The target is a CspA-family cold shock protein from Rhodobacterales, or possibly one domain of it, and the binder is a 73-residue minibinder.

Target sequence: MLGLVLWFNPEARVGMIWCDDQGPLAFLAPEVDLPHGREALDCGDQITFSVEMRDDVRYVRDVLSVTSAMGATDPREILAGYHSTREAESHLSIVA

Starting design: SMSVDELLKKLKELAKQSGKNGKAILKQAKIMQELWDDKKKQGDEAVTPEVVEAFRSEAESMIDFLEEEIKNQ

Computed backbone of the complex, before any changes:
């Protein structure tokens, strides 16, 4: 699954991930390892990951890859930019 | 100008009203509250302006997200 980091608290190593299936946010718990020895995520980072449901909360199970953001800091701007890109890809410029 | 405690209280209250994402955000909000309580216990040296602003900024951002989500429910 693909997602976007909306919040990440580096002291607690917890975060909230927007999921591209448009389902619930995914909670990133401290025990989840990040790839390539990363210790933290930044708002706007794109991740590929697996999820599991526990107690009606979607949890991140494995983080497979991280693509760094370009300095985004507001979750709503992150989501707005993502949706604009998806719409442009599917409707404005028909596949070459 | 809400304090960190007031913001975290508001965040937790709003999270309880959200059906889709409320439980997940409440989980992070409770962790933020525990960290904040620990900072206050450590005293003024741990409660720096940078720490206060980091807690305020994260809480306010989540509040704004939930208010938008509730408005669109």
């Amino acid at each position: 699954m693909l997602g976007l980091v909306l919040w990440f608290n580096p002291e607690a190593r917890v975060g909230m991930i927007w999921c591209d299936d448009q389902g619930p946010l995914a909670f990133l718990a401290p025990e989840v390892d990040l790839p390539h020895g990363r210790e933290a995520l930044d708002c706007g980072d794109q991740i590929t990951f697996s999820v599991e449901m526990r107690d009606d909360v979607r949890y991140v199970r494995d983080v497979l890859s991280v693509t760094s953001a370009m300095g985004a800091t507001d979750p709503r701007e992150i989501l707005a930019g993502y949706h604009s890109t998806r719409e442009a890809e599917s409707h404005l410029s028909i596949v070459a | 100008s809400m304090s960190v405690d007031e913001l975290l209280k508001k965040l937790k209250e709003l999270a309880k009203q959200s059906g889709k994402n409320g439980k997940a955000i409440l989980k992070q909000a409770k962790i933020m509250q525990e960290l904040w309580d620990d900072k206050k216990k450590q005293g003024d040296e741990a409660v720096t302006p940078e720490v206060v602003e980091a807690f305020r900024s994260e809480a306010e951002s989540m509040i704004d997200f939930l208010e938008e989500e509730i408005k669109n429910q």

The binder lays its second and third helices across the target's strands. Its second helix meets target Val14, Met16, Leu25 and Phe27, while its third meets Leu6, Trp7 and Asn9. In the preceding loop, binder Lys20 and Asn21 hydrogen-bond to the target's backbone, and binder Lys23 and Lys39 form salt bridges with target Asp56 and Glu11.

Every structure and binding outcome here comes from computation, not experiment. Each candidate is made from, and compared with, the best design so far, called the template. Substitutions always refer to the binder.

## Candidate 1: positions 21 and 27

Binder Asn21 bonds to the backbone of target Leu25, and binder Lys27 lies against target Phe27 and hydrogen-bonds to Tyr59. What does Asn21Ser/Lys27Met do?

Predicted affinity is about the same, so the template stays. Serine keeps the backbone bond, while methionine trades the Tyr59 bond for contact with target Val57, plausibly an even exchange.

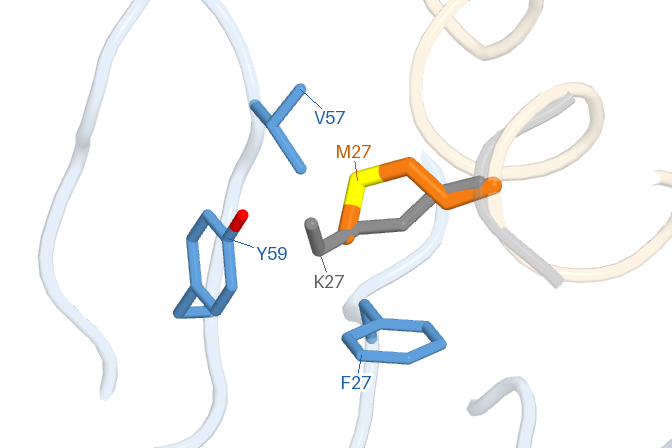
Lys27Met beside target Phe27, Val57 and Tyr59, with the old side chain gray, the new one orange and target residues blue. Throughout, dashed lines are the polar contacts of just the one model drawn; only those that persist from model to model count as bonds in the text.

## Candidate 2: positions 27 and 28

Next to Lys27 in the second helix, binder Gln28 rests on target Val14 and Gly15. How does Lys27Leu/Gln28Phe fare?

Predicted affinity is higher, and this becomes the template. Leucine keeps contact with target Phe27 without the Tyr59 bond, and phenylalanine reaches target Trp7 and Met16. Covering these nonpolar side chains with a ring probably helps, though neither substitution is tested alone.

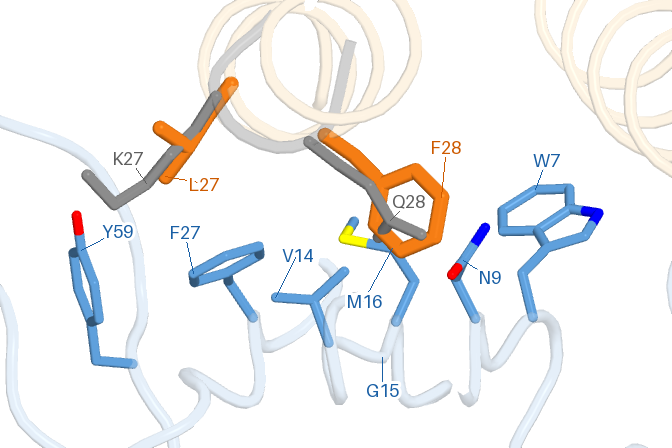
Gln28Phe and Lys27Leu with target Trp7, Met16, Phe27 and Tyr59.

## Candidate 3: positions 62, 64 and 69

In the template's third helix, Met62 grazes target Trp7, Asp64 forms a salt bridge with target Arg76, and Glu69 has no lasting partner. What follows from Met62Val/Asp64Tyr/Glu69Tyr?

Predicted affinity is far lower. Binder Tyr69 gains target Trp18 and backbone bonds to Gln22 and Gly23, but Val62 and Tyr64 make only glancing contact. The salt bridge goes, as does binder Lys20's bond to target Gln22, so the new contacts may come at the expense of established ones.

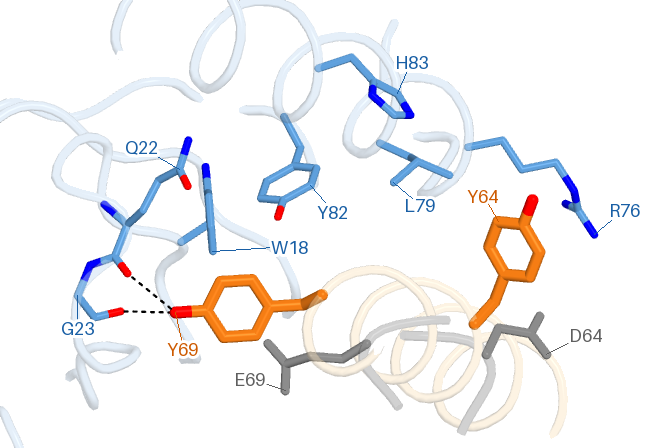
Glu69Tyr and Asp64Tyr with target Trp18, Gln22, Gly23 and Arg76.

## Candidate 4: positions 20, 21 and 28

Binder Lys20 and Asn21 hold the target's backbone at Gln22 and Leu25, while binder Phe28 covers target Trp7 and Met16. What happens with Lys20Tyr/Asn21Tyr/Phe28Ile?

The candidate has much lower predicted affinity. It cannot be placed reliably on the target, so its contacts are unknown. Bulky rings in the loop and loss of the ring at 28 are both plausible causes.

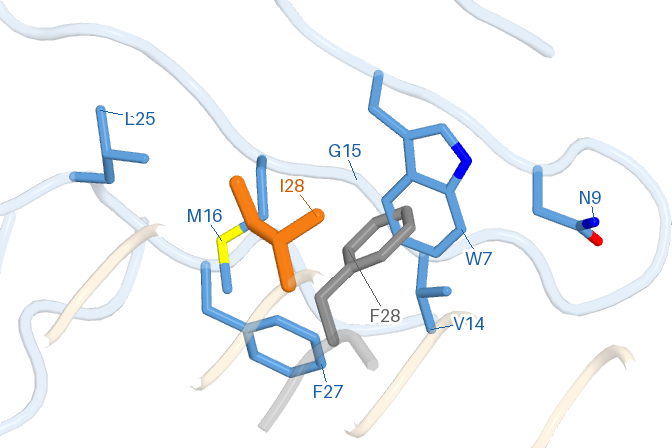
Phe28Ile with target Trp7, Val14, Met16 and Phe27.

## Candidate 5: positions 39 and 69

Neither Lys39 nor Glu69 touches the target consistently in this template. Does Lys39Val/Glu69Gln matter?

It does: predicted affinity is far lower. The new residues also lack steady partners, and the contacts leave the drop unexplained.

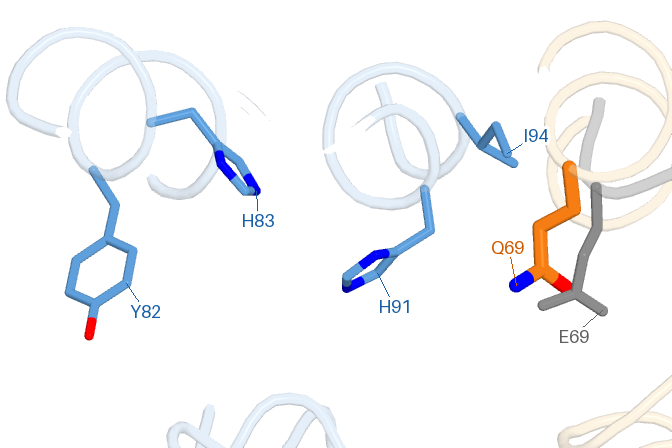
Glu69Gln with target Tyr82, His83, His91 and Ile94.

## Candidate 6: positions 61 and 62

Binder Ser61 brushes target Pro75 and Arg76, and binder Met62 brushes Trp7. What is the effect of Ser61Gln/Met62Trp?

Predicted affinity ends up much lower. Glutamine leans on target Arg76 and tryptophan on target Trp7, Met16 and Leu25, but binder Asp64 loses its salt bridge. The larger side chains may crowd the third helix against the target.

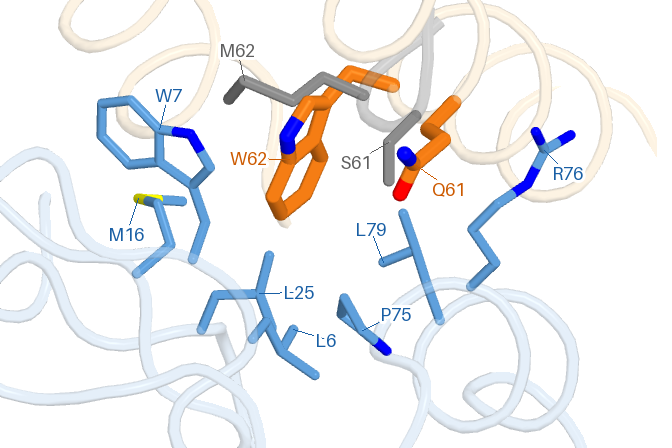
Met62Trp and Ser61Gln with target Trp7, Met16, Leu25 and Arg76.

## Candidate 7: positions 28 and 65

Binder Phe28 sits on target Trp7 and Met16, and binder Phe65 on target Leu25 and Leu79. How does Phe28Thr/Phe65His compare?

It is far lower in predicted affinity. Threonine still meets the same partners, but histidine finds no stable contact. Smaller, more polar side chains probably cover this hydrophobic surface less well.

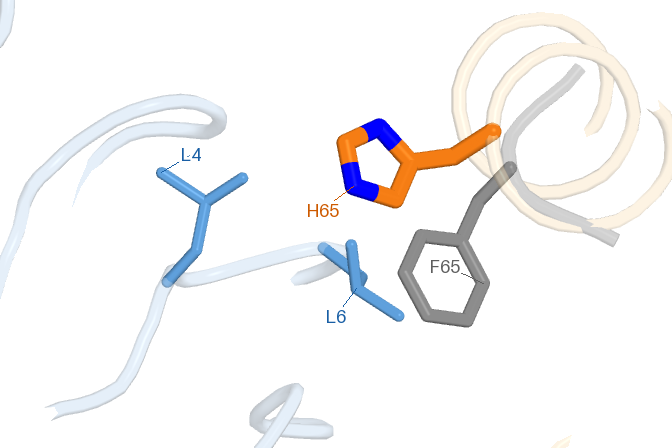
Phe65His near target Leu4 and Leu6, with the old binder laid onto the new pose.

## Candidate 8: positions 25 and 60

Binder Ile25 touches target Leu25, and binder Glu60 just reaches target Arg76. What comes of Ile25Leu/Glu60Asp?

Predicted affinity is lower. Leucine keeps the same partner, while the shorter aspartate loses touch with Arg76. Altered shape or reduced reach could be responsible, but such small contact changes settle little.

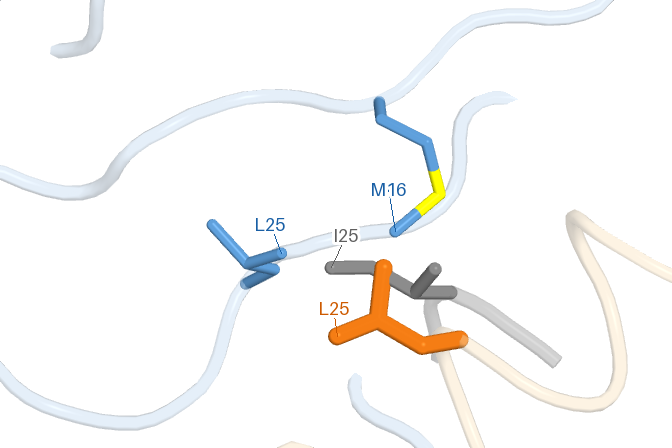
Ile25Leu beside target Met16 and Leu25.

## Candidate 9: positions 25, 61 and 71

Binder Ile25 contacts only target Leu25, binder Ser61 skims target Pro75 and Arg76, and binder Lys71 has no steady partner. What about Ile25Phe/Ser61Gly/Lys71Ala?

The result is higher predicted affinity and a new template, despite the loss of binder Asp64's salt bridge. Phenylalanine spans target Trp7, Met16 and Leu25, glycine lightly meets Trp7 and Arg76, and alanine makes no lasting contact. Fuller hydrophobic packing is the likeliest reason, though the substitutions are not separated.

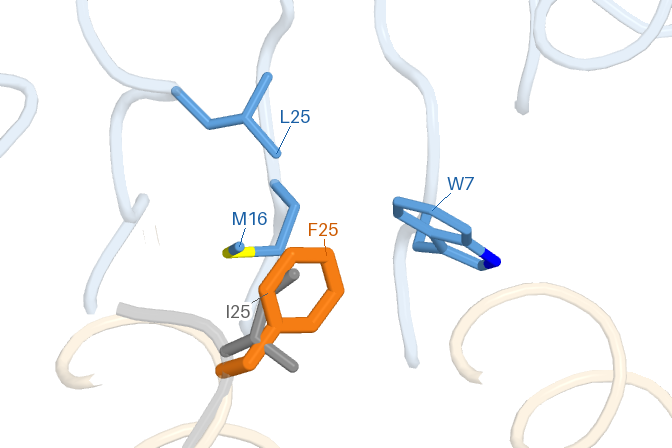
Ile25Phe with target Trp7, Met16 and Leu25.

## Candidate 10: positions 25 and 28

Binder Phe25 covers target Trp7, Met16 and Leu25, while binder Phe28 now lies over target Asn9, Val14, Gly15, Met16 and Phe27. What does Phe25Asn/Phe28Asp bring?

Far lower predicted affinity, with no dependable binding arrangement. Burying an amide and a charge against a largely nonpolar patch would mean shedding water for little in return.

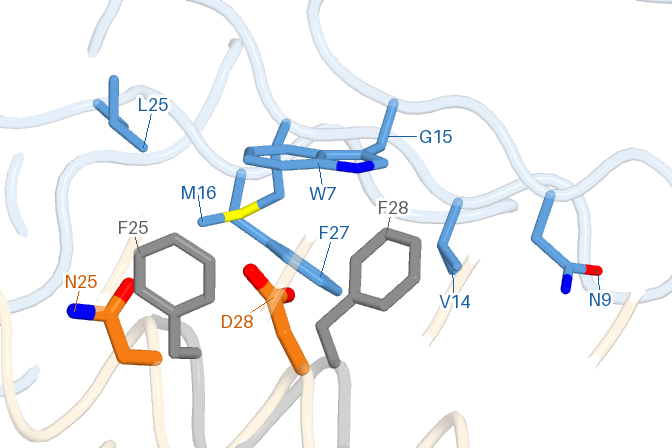
Phe28Asp and Phe25Asn, laid onto the earlier design's pose, with target Trp7, Val14, Met16, Leu25 and Phe27.

## Candidate 11: positions 23, 25 and 58

Binder Lys23 pairs with target Asp56, binder Phe25 sits on the hydrophobic patch, and binder Glu58 hydrogen-bonds to target Asn9. How does Lys23Phe/Phe25Tyr/Glu58Lys turn out?

Predicted affinity is much lower. The binder shifts, the salt bridge and hydrogen bond disappear, and Lys58 rests on target Trp7. Tyrosine retains only target Leu25, perhaps because its hydroxyl is awkward to bury. Any of these changes could contribute.

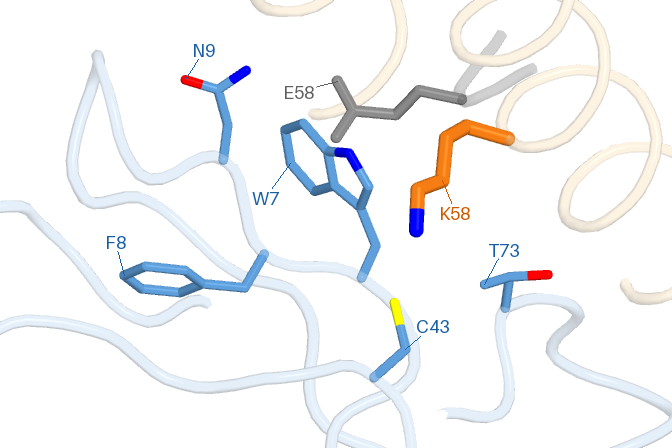
Glu58Lys with target Trp7, Phe8 and Asn9.

## Candidate 12: positions 35 and 62

Binder Leu35 lies against the target's loop at Glu11 and Ala12, and binder Met62 against Trp7. What does Leu35Phe/Met62Leu change?

It leaves predicted affinity far lower. Both new residues keep their partners, and binder Lys20 merely loses target Pro24, so the contacts explain little. Methionine's slender, flexible chain may fit beside Trp7 better than its replacements do.

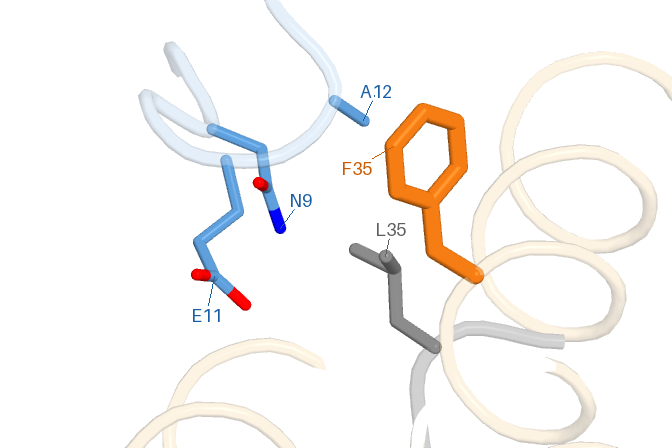
Leu35Phe with target Asn9, Glu11 and Ala12.

## Candidate 13: positions 27 and 35

Binder Leu27 touches target Phe27 and Val57, and binder Leu35 touches Glu11 and Ala12. Where does Leu27Asn/Leu35Glu land?

Predicted affinity is essentially unchanged, and the template is kept. Asparagine stays on target Phe27 and hydrogen-bonds to Tyr59. Glutamate keeps leucine's partners but brings a like charge close to target Glu11. Either these sites tolerate polar groups or the effects cancel.

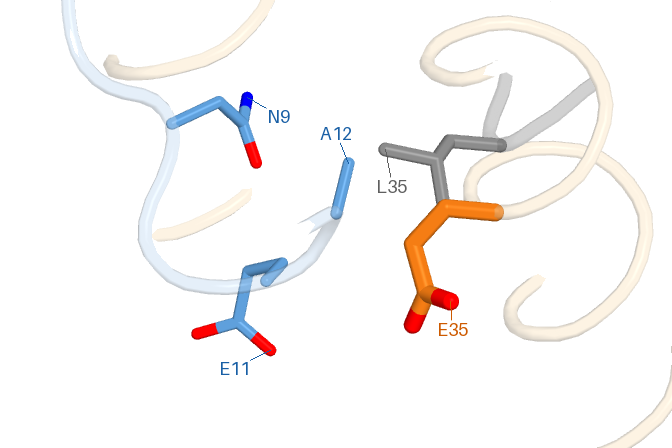
Leu35Glu with target Asn9, Glu11 and Ala12.

## Candidate 14: positions 35, 58 and 65

Binder Leu35 meets target Glu11 and Ala12, binder Glu58 bonds to Asn9, and binder Phe65 covers target Leu6, Trp7 and Leu25. What results from Leu35Ser/Glu58Lys/Phe65Ala?

Here predicted affinity is far lower. Serine makes only faint contact, alanine none that lasts, and lysine trades the Asn9 bond for contact with Trp7. The binder shifts, as it does in the earlier Glu58Lys candidate, suggesting that Glu58 helps position it. Losing the ring at 65 probably costs too.

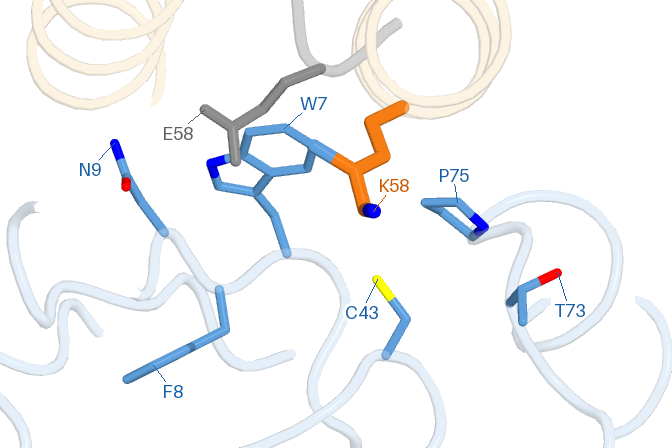
Glu58Lys with target Trp7, Phe8, Asn9 and Pro75.

## Candidate 15: positions 61, 65 and 68

Binder Gly61 lies close to target Trp7 and Arg76, binder Phe65 covers target Leu6, Trp7 and Leu25, and binder Glu68 grazes His83. How does Gly61Met/Phe65Leu/Glu68Phe perform?

Its predicted affinity is much lower. The new side chains engage the target from Pro75 to His83, but position 65 leaves its former partners and binder Phe25 loses Trp7. These outlying contacts apparently cannot make up for disturbed central packing.

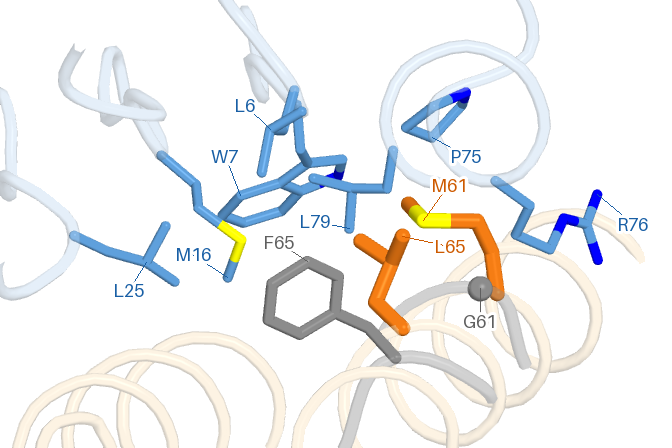
Phe65Leu and Gly61Met with target Leu6, Trp7, Leu25, Pro75, Arg76 and Leu79.

## Candidate 16: positions 27 and 31

Binder Leu27 contacts target Phe27 and Val57, and binder Ile31 contacts target Val14 and Phe27. What happens with Leu27Arg/Ile31Ala?

Predicted affinity holds about level, leaving the template in place. Arginine stays against target Phe27, forms a salt bridge with Asp55 and hydrogen-bonds to Tyr59. Alanine keeps only Val14, so the polar gains may offset lost packing.

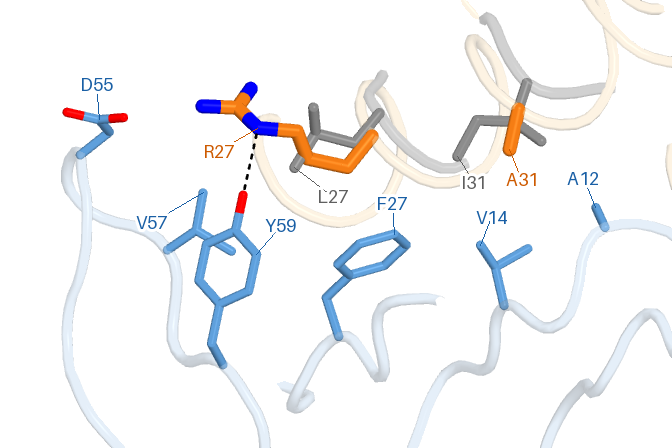
Leu27Arg and Ile31Ala with target Val14, Phe27, Asp55 and Tyr59.

## Candidate 17: positions 25 and 28

Together, binder Phe25 and Phe28 cover a patch that includes target Trp7, Val14, Met16, Leu25 and Phe27. What does Phe25Leu/Phe28Met do?

Predicted affinity is lower, though the loss is smaller than with the polar pair. Leucine keeps target Met16 and Leu25, and methionine keeps Val14 and Met16, but neither reaches Trp7 or Phe27. The breadth of the rings seems to matter along with their hydrophobicity.

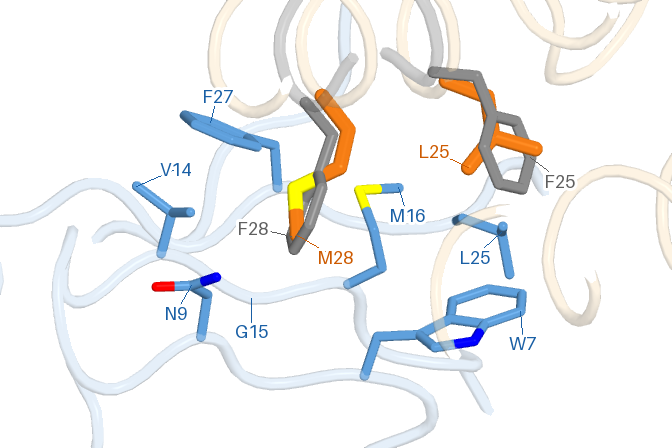
Phe28Met and Phe25Leu with target Trp7, Val14, Met16, Leu25 and Phe27.

## The resulting design

The best design is candidate 9, which carries Ile25Phe/Lys27Leu/Gln28Phe/Ser61Gly/Lys71Ala. Its predicted affinity is far higher than the starting design's, and its interface is modelled with confidence.

Final sequence: SMSVDELLKKLKELAKQSGKNGKAFLLFAKIMQELWDDKKKQGDEAVTPEVVEAFRSEAEGMIDFLEEEIANQ

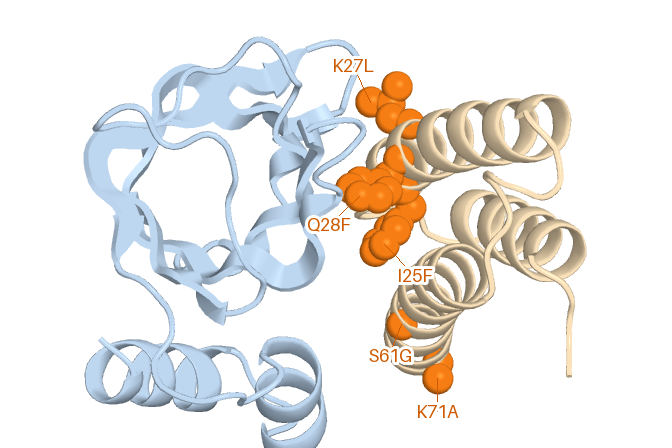
The whole final complex, with the target pale blue, the binder pale orange and side chains that differ from the start as orange spheres.

## What this target wants

The predictions favor broad hydrophobic cover of target Leu6, Trp7, Val14, Met16, Leu25 and Phe27. Phenylalanines at binder positions 25, 28 and 65 supply it, with Met62 beside Trp7 and a small residue at 61. Around that core, they favor keeping the backbone bonds from binder positions 20 and 21, Lys23 against target Asp56, and Glu58 against target Asn9. Binder position 27 is permissive, accepting nonpolar, polar or positive side chains that stay against target Phe27.

They disfavor smaller or more polar replacements for the three rings, added bulk at binder positions 20, 21 and 61, lysine at 58, and gaining peripheral contacts at the core's expense. Binder Lys39 and Glu69 are also worth keeping, although the reason is unclear. Because every candidate combines substitutions, each single-position preference remains an inference.